Recognition of a Cupin Domain by a Helical Minibinder

A methionine, set between a glycine and a glutamate in a loop, marked the site on the target, a cupin type-2 domain-containing protein. Charged and aliphatic side chains lay around it.

Target sequence: MAGYHGAIENLTLTNTNFRQVLFTGKHSQLVLMNLKPRQEIGMEVHDNVDQFFRFEKGTGKVVIDKTEYQVVDGDAVVVPAGSIHNIVNTSESEDLKLYTVYSPPNHPDRTVHKTKEEADKAEREEHRH

Starting binder, 63 residues: EEEEEEEERERELKKRIELAKEMYEDAEEKGDDGDERYRRKKEQLQEIIERLKKKLKKLEERR

A model of the two together, with the target as the first chain:
Amino acid sequence: MAGYHGAIENLTLTNTNFRQVLFTGKHSQLVLMNLKPRQEIGMEVHDNVDQFFRFEKGTGKVVIDKTEYQVVDGDAVVVPAGSIHNIVNTSESEDLKLYTVYSPPNHPDRTVHKTKEEADKAEREEHRH
Amino acid sequence: EEEEEEEERERELKKRIELAKEMYEDAEEKGDDGDERYRRKKEQLQEIIERLKKKLKKLEERR
């Protein structure tokens, strides 16, 4: 496995997909995300996955358990495994551009969800097992 | 050692279920009738609770 190299800031800023997996390693997975105005990822918990977020542009709110954090360009957040969390784009007019690293991988390799609806449908399939 | 790991997983799962229930109750207390954001939050938390309970039941059945 040759690893991954990319212009992550530019890729994040230009991404319009709700979710796009860029690289899946054995122990980590790099994923781009974009949230439209007022959109949110949705309240979720990952049993055994830590999740790093880096926000490249926009304004948002991150919920971790009972704590809320306001996030802006350049902020990072780490959600530990087991924490109930959500990411919300708080802007009425701008997208929230971010990338995330799951440790370990969380989605099938090469996953692309153009919209939140596609992501929600895929999530329902993942949770049925 | 392996049994201790399974017991720890059960304890963590139970703690997460309780946390999700507390967050649900908080949303119920703070939510106004008709506020879609609180209604959606409660729905999401209930789904999380149900999913975690299912995982706990499967873990208990393997023992």
């Amino acid at each position: 496995m040759a690893g991954y190299h990319g212009a992550i800031e530019n890729l994040t800023l230009t991404n319009t997909n709700f979710r796009q997996v860029l690289f899946t390693g054995k122990h980590s997975q790099l994923v781009l995300m974009n949230l439209k105005p007022r959109q949110e990822i949705g309240m979720e918990v990952h049993d055994n996955v830590d999740q790093f977020f880096r926000f490249e542009k926009g304004t948002g709110k991150v919920v971790i358990d009972k704590t809320e954090y306001q996030v802006v360009d350049g902020d990072a957040v780490v959600v530990p495994a087991g924490s109930i969390h959500n990411i919300v784009n708080t802007s009425e007019s701008e997208d929230l551009k971010l990338y995330t690293v799951y440790s370990p991988p969380n989605h099938p390799d090469r996953t692309v969800h153009k919209t939140k609806e596609e992501a929600d449908k895929a999530e329902r399939e993942e949770h049925r097992h | 050692e392996e049994e201790e790991e399974e017991e720890e997983r059960e304890r963590e799962l139970k703690k997460r279920i309780e946390l999700a229930k507390e967050m649900y109750e908080d949303a119920e207390e703070k939510g106004d009738d008709g506020d879609e954001r609180y209604r959606r939050k409660k729905e999401q938390l209930q789904e999380i609770i149900e999913r975690l309970k299912k995982k706990l039941k499967k873990l208990e059945e393997r023992r």

All structures and binding effects described here were computed, and none was measured. Each design was compared with the reference, the best design up to that point. The first reference was the starting binder, which could not be placed on the target with confidence.

1. Arg16→Ile changed a residue of the binder's first helix that had no reliable contacts to assess. Introducing it was predicted to raise binding greatly. Ile16 lay against target Val45, Asp47, Gly82 and Ile84, a largely nonpolar patch that probably suited a compact hydrocarbon better than a long, charged chain. This design became the reference.

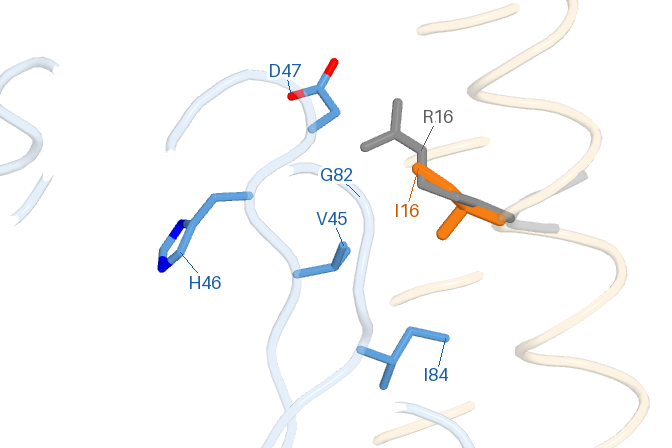
Arg16→Ile near target Val45, His46, Asp47, Gly82 and Ile84, with the old side chain gray, the new one orange and target residues blue. Here and below, any dashes link polar atoms that lie close in one sampled model; only those that persist from model to model count as bonds in the text.

2. Arg9→Ala + Arg51→Tyr replaced two binder arginines. Arg9 had formed a salt bridge with target Asp47, while Arg51, in the second helix, had paired with target Glu44, hydrogen-bonded to the Val45 backbone and rested on His127. Predicted binding worsened sharply, and no dependable pose remained. Removing two charges that complemented an acidic surface was the likely cause.

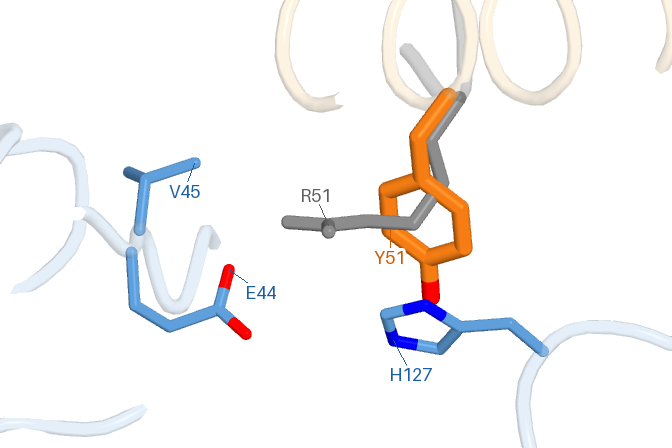
Arg51→Tyr, overlaid on the reference pose, with target Glu44, Val45 and His127.

3. In Ala20→Glu + Ile48→His, the binder gave up an alanine that grazed target Ile84 and an isoleucine that packed against target Met43 and Glu44. Its computed affinity fell steeply, and its placement became uncertain. Either polar replacement may have been costly to bury against these partly hydrophobic surroundings.

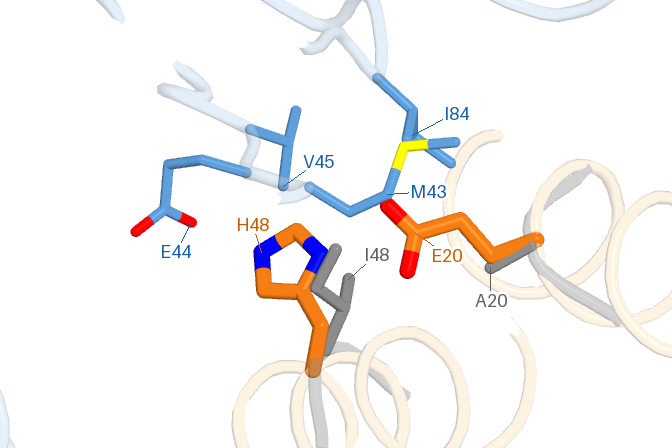
Ala20→Glu and Ile48→His, overlaid on the reference pose, with target Met43, Glu44, Val45 and Ile84.

4. Arg37→Leu + Arg51→Met exchanged one binder arginine with no steady target contact and another that engaged target Glu44, Val45 and His127. With these mutations, affinity was expected to fall a long way. The binder shifted, Leu37 found no lasting partner, and Met51 only brushed target Val45. Methionine offered length but no charge, so the lost salt bridge and hydrogen bond plausibly contributed.

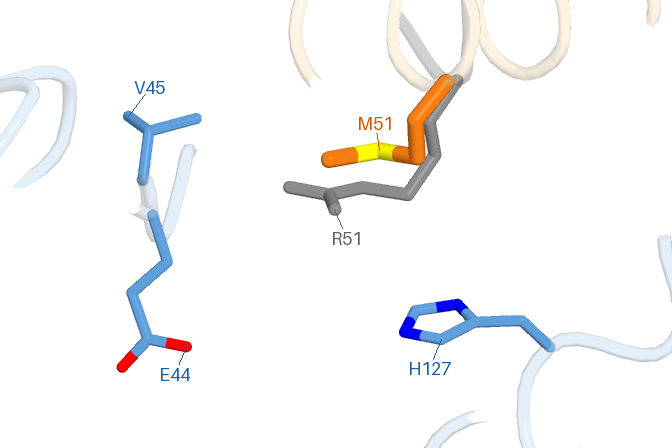
Arg51→Met with target Glu44, Val45 and His127.

5. Asp26→Glu + Ile48→Gln altered the binder's salt bridge to target Lys66 and its packing on target Met43 and Glu44. Introducing the pair lowered predicted binding severely and left no trustworthy pose. Since position 26 kept its charge, suspicion fell on the polar residue at 48, although neither mutation was tested alone.

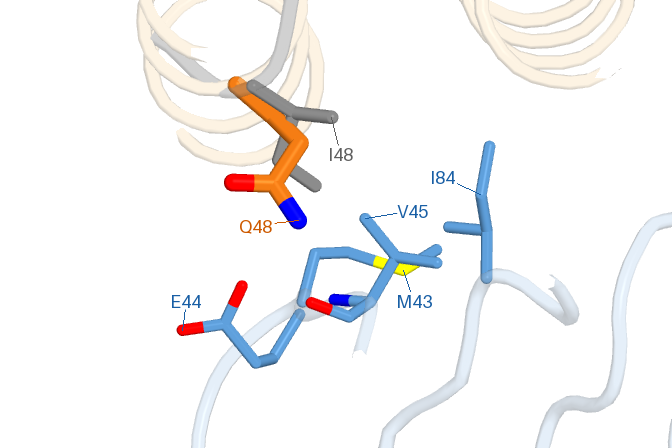
Ile48→Gln, overlaid on the reference pose, with target Met43, Glu44, Val45 and Ile84.

6. Ile16→Tyr + Leu19→Ala changed two binder residues that shared target Ile84; Ile16 also touched Val45, Asp47 and Gly82, and Leu19 touched Asp65 and Lys66. Modelled binding worsened greatly. Tyr16 kept only Asp47 and Gly82, and Ala19 had no steady contact. Binder Leu45 and Ile48 gained packing, but Glu22 lost its salt bridge to target Lys66, and binder Gln44 its hydrogen bond to the target Met43 backbone. Uncovering Ile84 probably contributed to the decline.

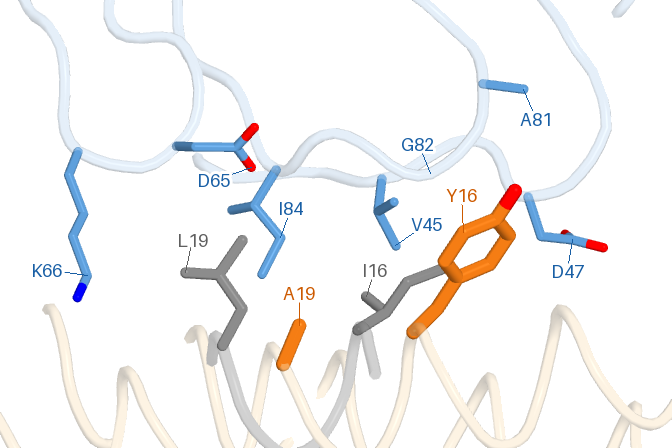
Ile16→Tyr and Leu19→Ala with target Val45, Asp47, Asp65, Lys66, Ala81, Gly82 and Ile84.

7. Through Leu19→Phe + Ile48→Tyr, rings replaced the binder's aliphatic contacts with target Asp65, Lys66 and Ile84 and with Met43 and Glu44. Predicted affinity fell sharply, and the complex could no longer be modelled reliably. One or both rings may have been too bulky to fit.

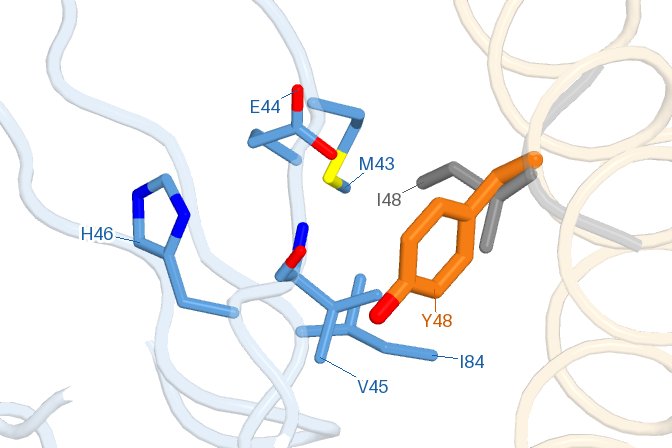
Ile48→Tyr, overlaid on the reference pose, with target Met43, Glu44, Val45, His46 and Ile84.

8. Asp33→Gly affected a binder loop residue with no steady target contact. When the binder carried it, computed affinity fell. Gly33 made no lasting contact either, so the interface offered no explanation; a more flexible loop might have held the helices less firmly.

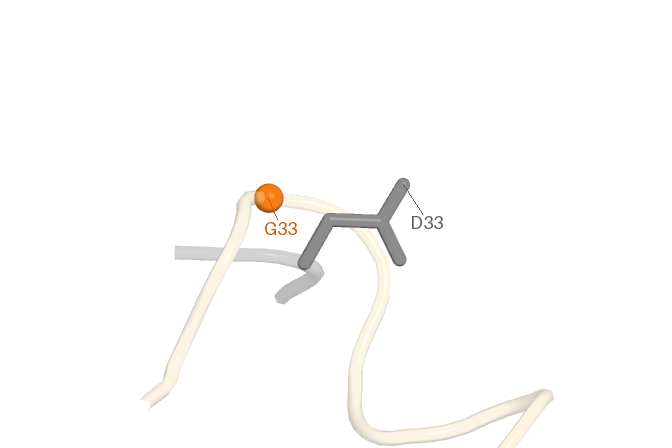
Asp33→Gly, with no target residue near enough to be drawn.

9. Arg37→Ala + Gln44→Glu replaced an unengaged binder arginine and a glutamine that lay against target Gly42 and Met43, hydrogen-bonding to the latter's backbone. Introducing them raised predicted binding. Ala37 stayed unengaged, and binder Glu44 preserved the glutamine's contacts while bringing a like charge near target Glu40. The contacts did not account for the gain, though alanine may have favored the helix. This design became the reference.

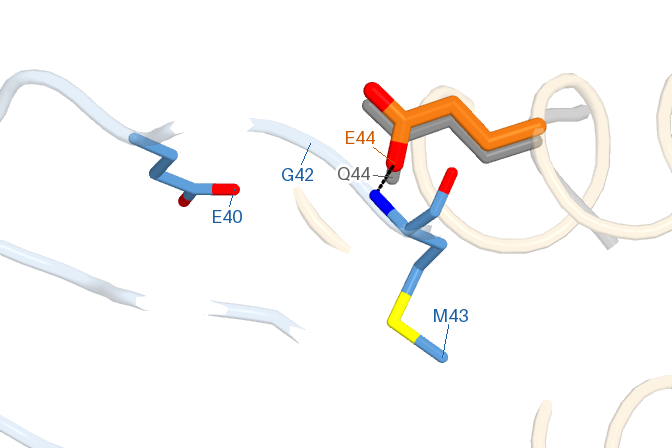
Gln44→Glu with target Glu40, Gly42 and Met43.

10. Ala20→Arg + Lys58→Gln changed the binder alanine at the edge of target Ile84 and a lysine without a steady partner. Expected binding worsened greatly, with no credible pose. Position 20, being at the interface, was the likelier source, perhaps because it lacked room for arginine.

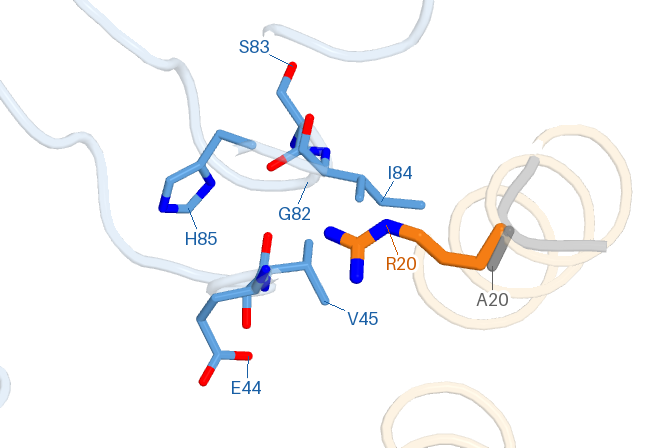
Ala20→Arg, overlaid on the reference pose, with target Glu44, Val45, Gly82, Ser83, Ile84 and His85.

11. Ala20→Val + Arg51→Thr modified the same alanine and the binder arginine that paired with target Glu44 and leaned on His127. Computed affinity dropped steeply, and the pose was again unresolved. Threonine could not supply the salt bridge, and valine may have crowded position 20.

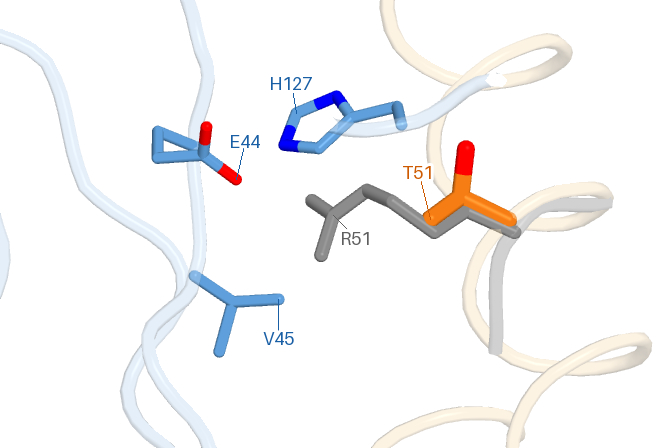
Arg51→Thr, overlaid on the reference pose, with target Glu44, Val45 and His127.

12. Leu45→Ile + Lys55→Arg conservatively replaced a binder leucine that skimmed target Met43 and Ile84 and a lysine paired with target Asp47. With both in place, affinity was predicted to fall. Ile45 packed on Met43 and Arg55 kept the salt bridge, so the contacts left the decline unexplained.

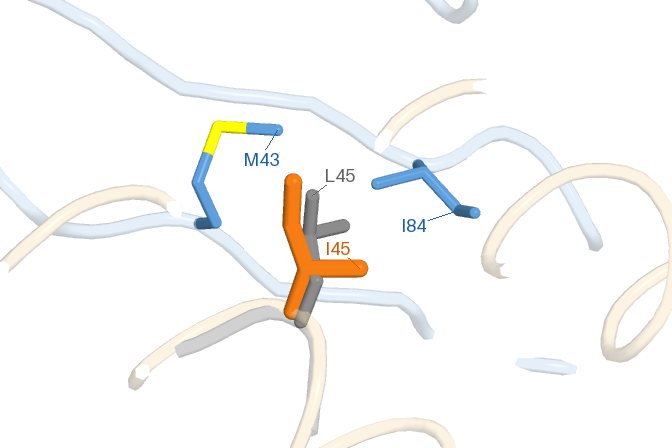
Leu45→Ile with target Met43 and Ile84.

13. Arg51→Met + Glu60→Arg replaced the binder's partner for target Glu44 and His127, along with a glutamate that had no steady contact. Introducing them lowered modelled binding. Met51 again just reached target Val45, and Arg60 engaged nothing consistently. As in design 4, the missing salt bridge was a likely cause.

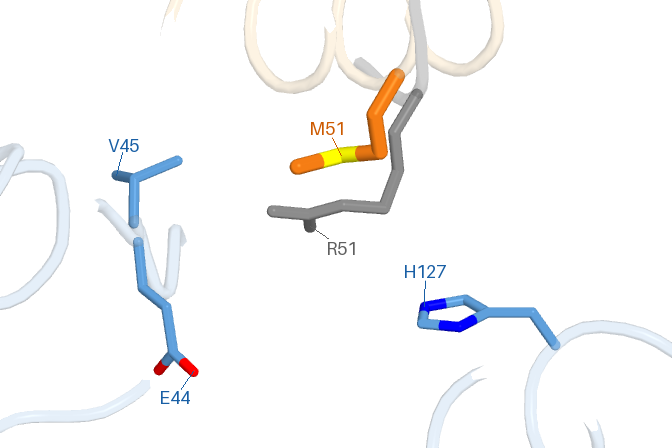
Arg51→Met with target Glu44, Val45 and His127.

14. Leu19→Met + Lys41→His changed a binder leucine then resting on target Asp65 and Ile84, and a lysine in marginal contact with target Met43. Predicted binding improved. Met19 reached Lys66 as well, while His41 hydrogen-bonded to target Glu40 and packed against both it and Met43. Binder Met23 and Leu45 also settled onto Met43. Fuller enclosure of that methionine and the flexible reach of Met19 may both have helped. This design became the reference.

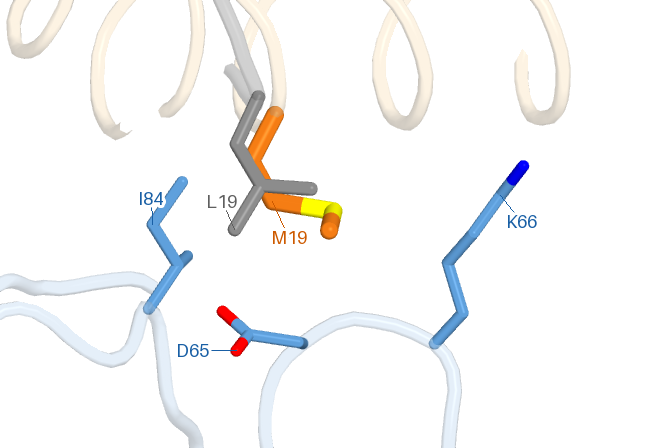
Leu19→Met with target Asp65, Lys66 and Ile84.

15. Glu22→Trp + Glu44→Tyr replaced two binder glutamates, the first paired with target Lys66 and the second lying on Gly42 and Met43 with a backbone hydrogen bond. Computed affinity fell. Trp22 merely packed on Lys66, and Tyr44 kept its packing but traded the backbone bond for one to target Lys116. Binder Asp26 also lost its salt bridge to Lys66, and His41 and Ile48 shed some packing. The rings apparently did not repay the lost interactions.

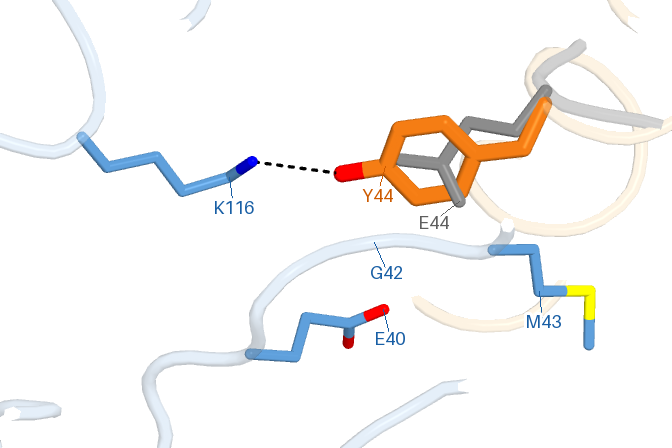
Glu44→Tyr with target Glu40, Gly42, Met43 and Lys116.

16. Glu5→Arg + Glu44→Gln changed a binder residue with no steady contact and the one hydrogen-bonded to the target Met43 backbone. When the binder carried both, predicted affinity held about steady. Arg5 found no partner, and Gln44 retained the bond and the packing on Gly42 and Met43, although binder Leu45 and Ile48 lost contact with target Met43 and Val45, respectively. Charge at binder position 44 seemed to matter little, and the reference stood.

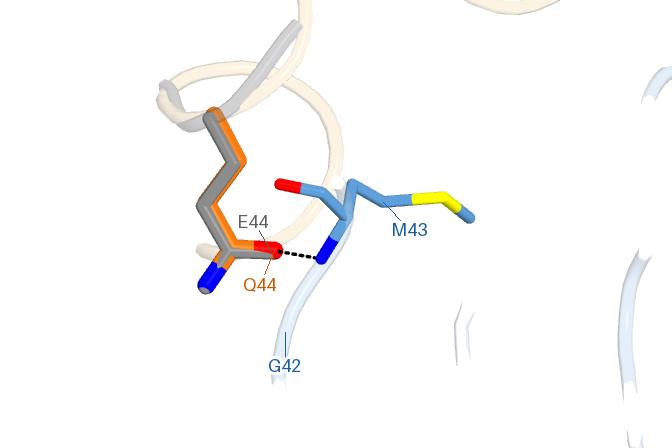
Glu44→Gln with target Gly42 and Met43.

Design 14 was the best overall, carrying Arg16→Ile + Leu19→Met + Arg37→Ala + Lys41→His + Gln44→Glu. Its predicted binding far exceeded that of the starting binder, and its interface was modelled with confidence.

Final binder: EEEEEEEERERELKKIIEMAKEMYEDAEEKGDDGDEAYRRHKEELQEIIERLKKKLKKLEERR

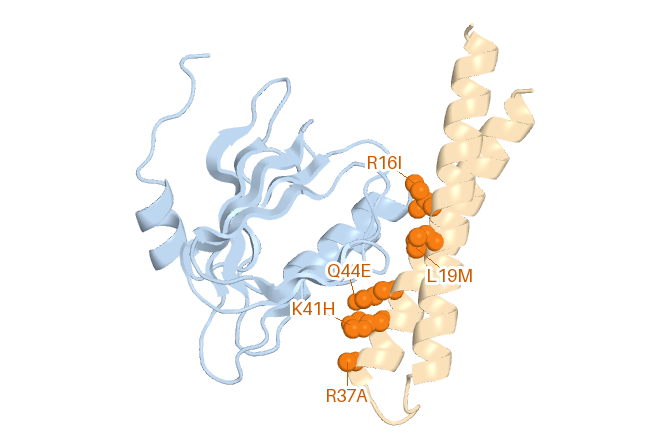
The final complex, with the target pale blue, the binder pale orange and side chains that differ from the start as orange spheres.

The predictions favored an aliphatic center covering target Met43, Val45 and Ile84, built from binder Ile16, Met19, Met23, Leu45 and Ile48, with a small alanine at 20. Of these, only Ile16 had its benefit shown in isolation. Around the center they favored complementary charges: binder Arg9 and Lys55 for target Asp47, Arg51 for target Glu44 and His127, Arg40 and the hydrogen-bonding His41 for target Glu40, and Glu22 and Asp26 for target Lys66. Binder position 44 suited glutamate or glutamine, either of which bonded to the target Met43 backbone.

Although the evidence came mostly from paired mutations, the predictions argued against aromatic rings at binder positions 16, 19, 22, 44 and 48, polar residues at 48, larger side chains at 20, glycine at 33, and giving up the arginine at 51.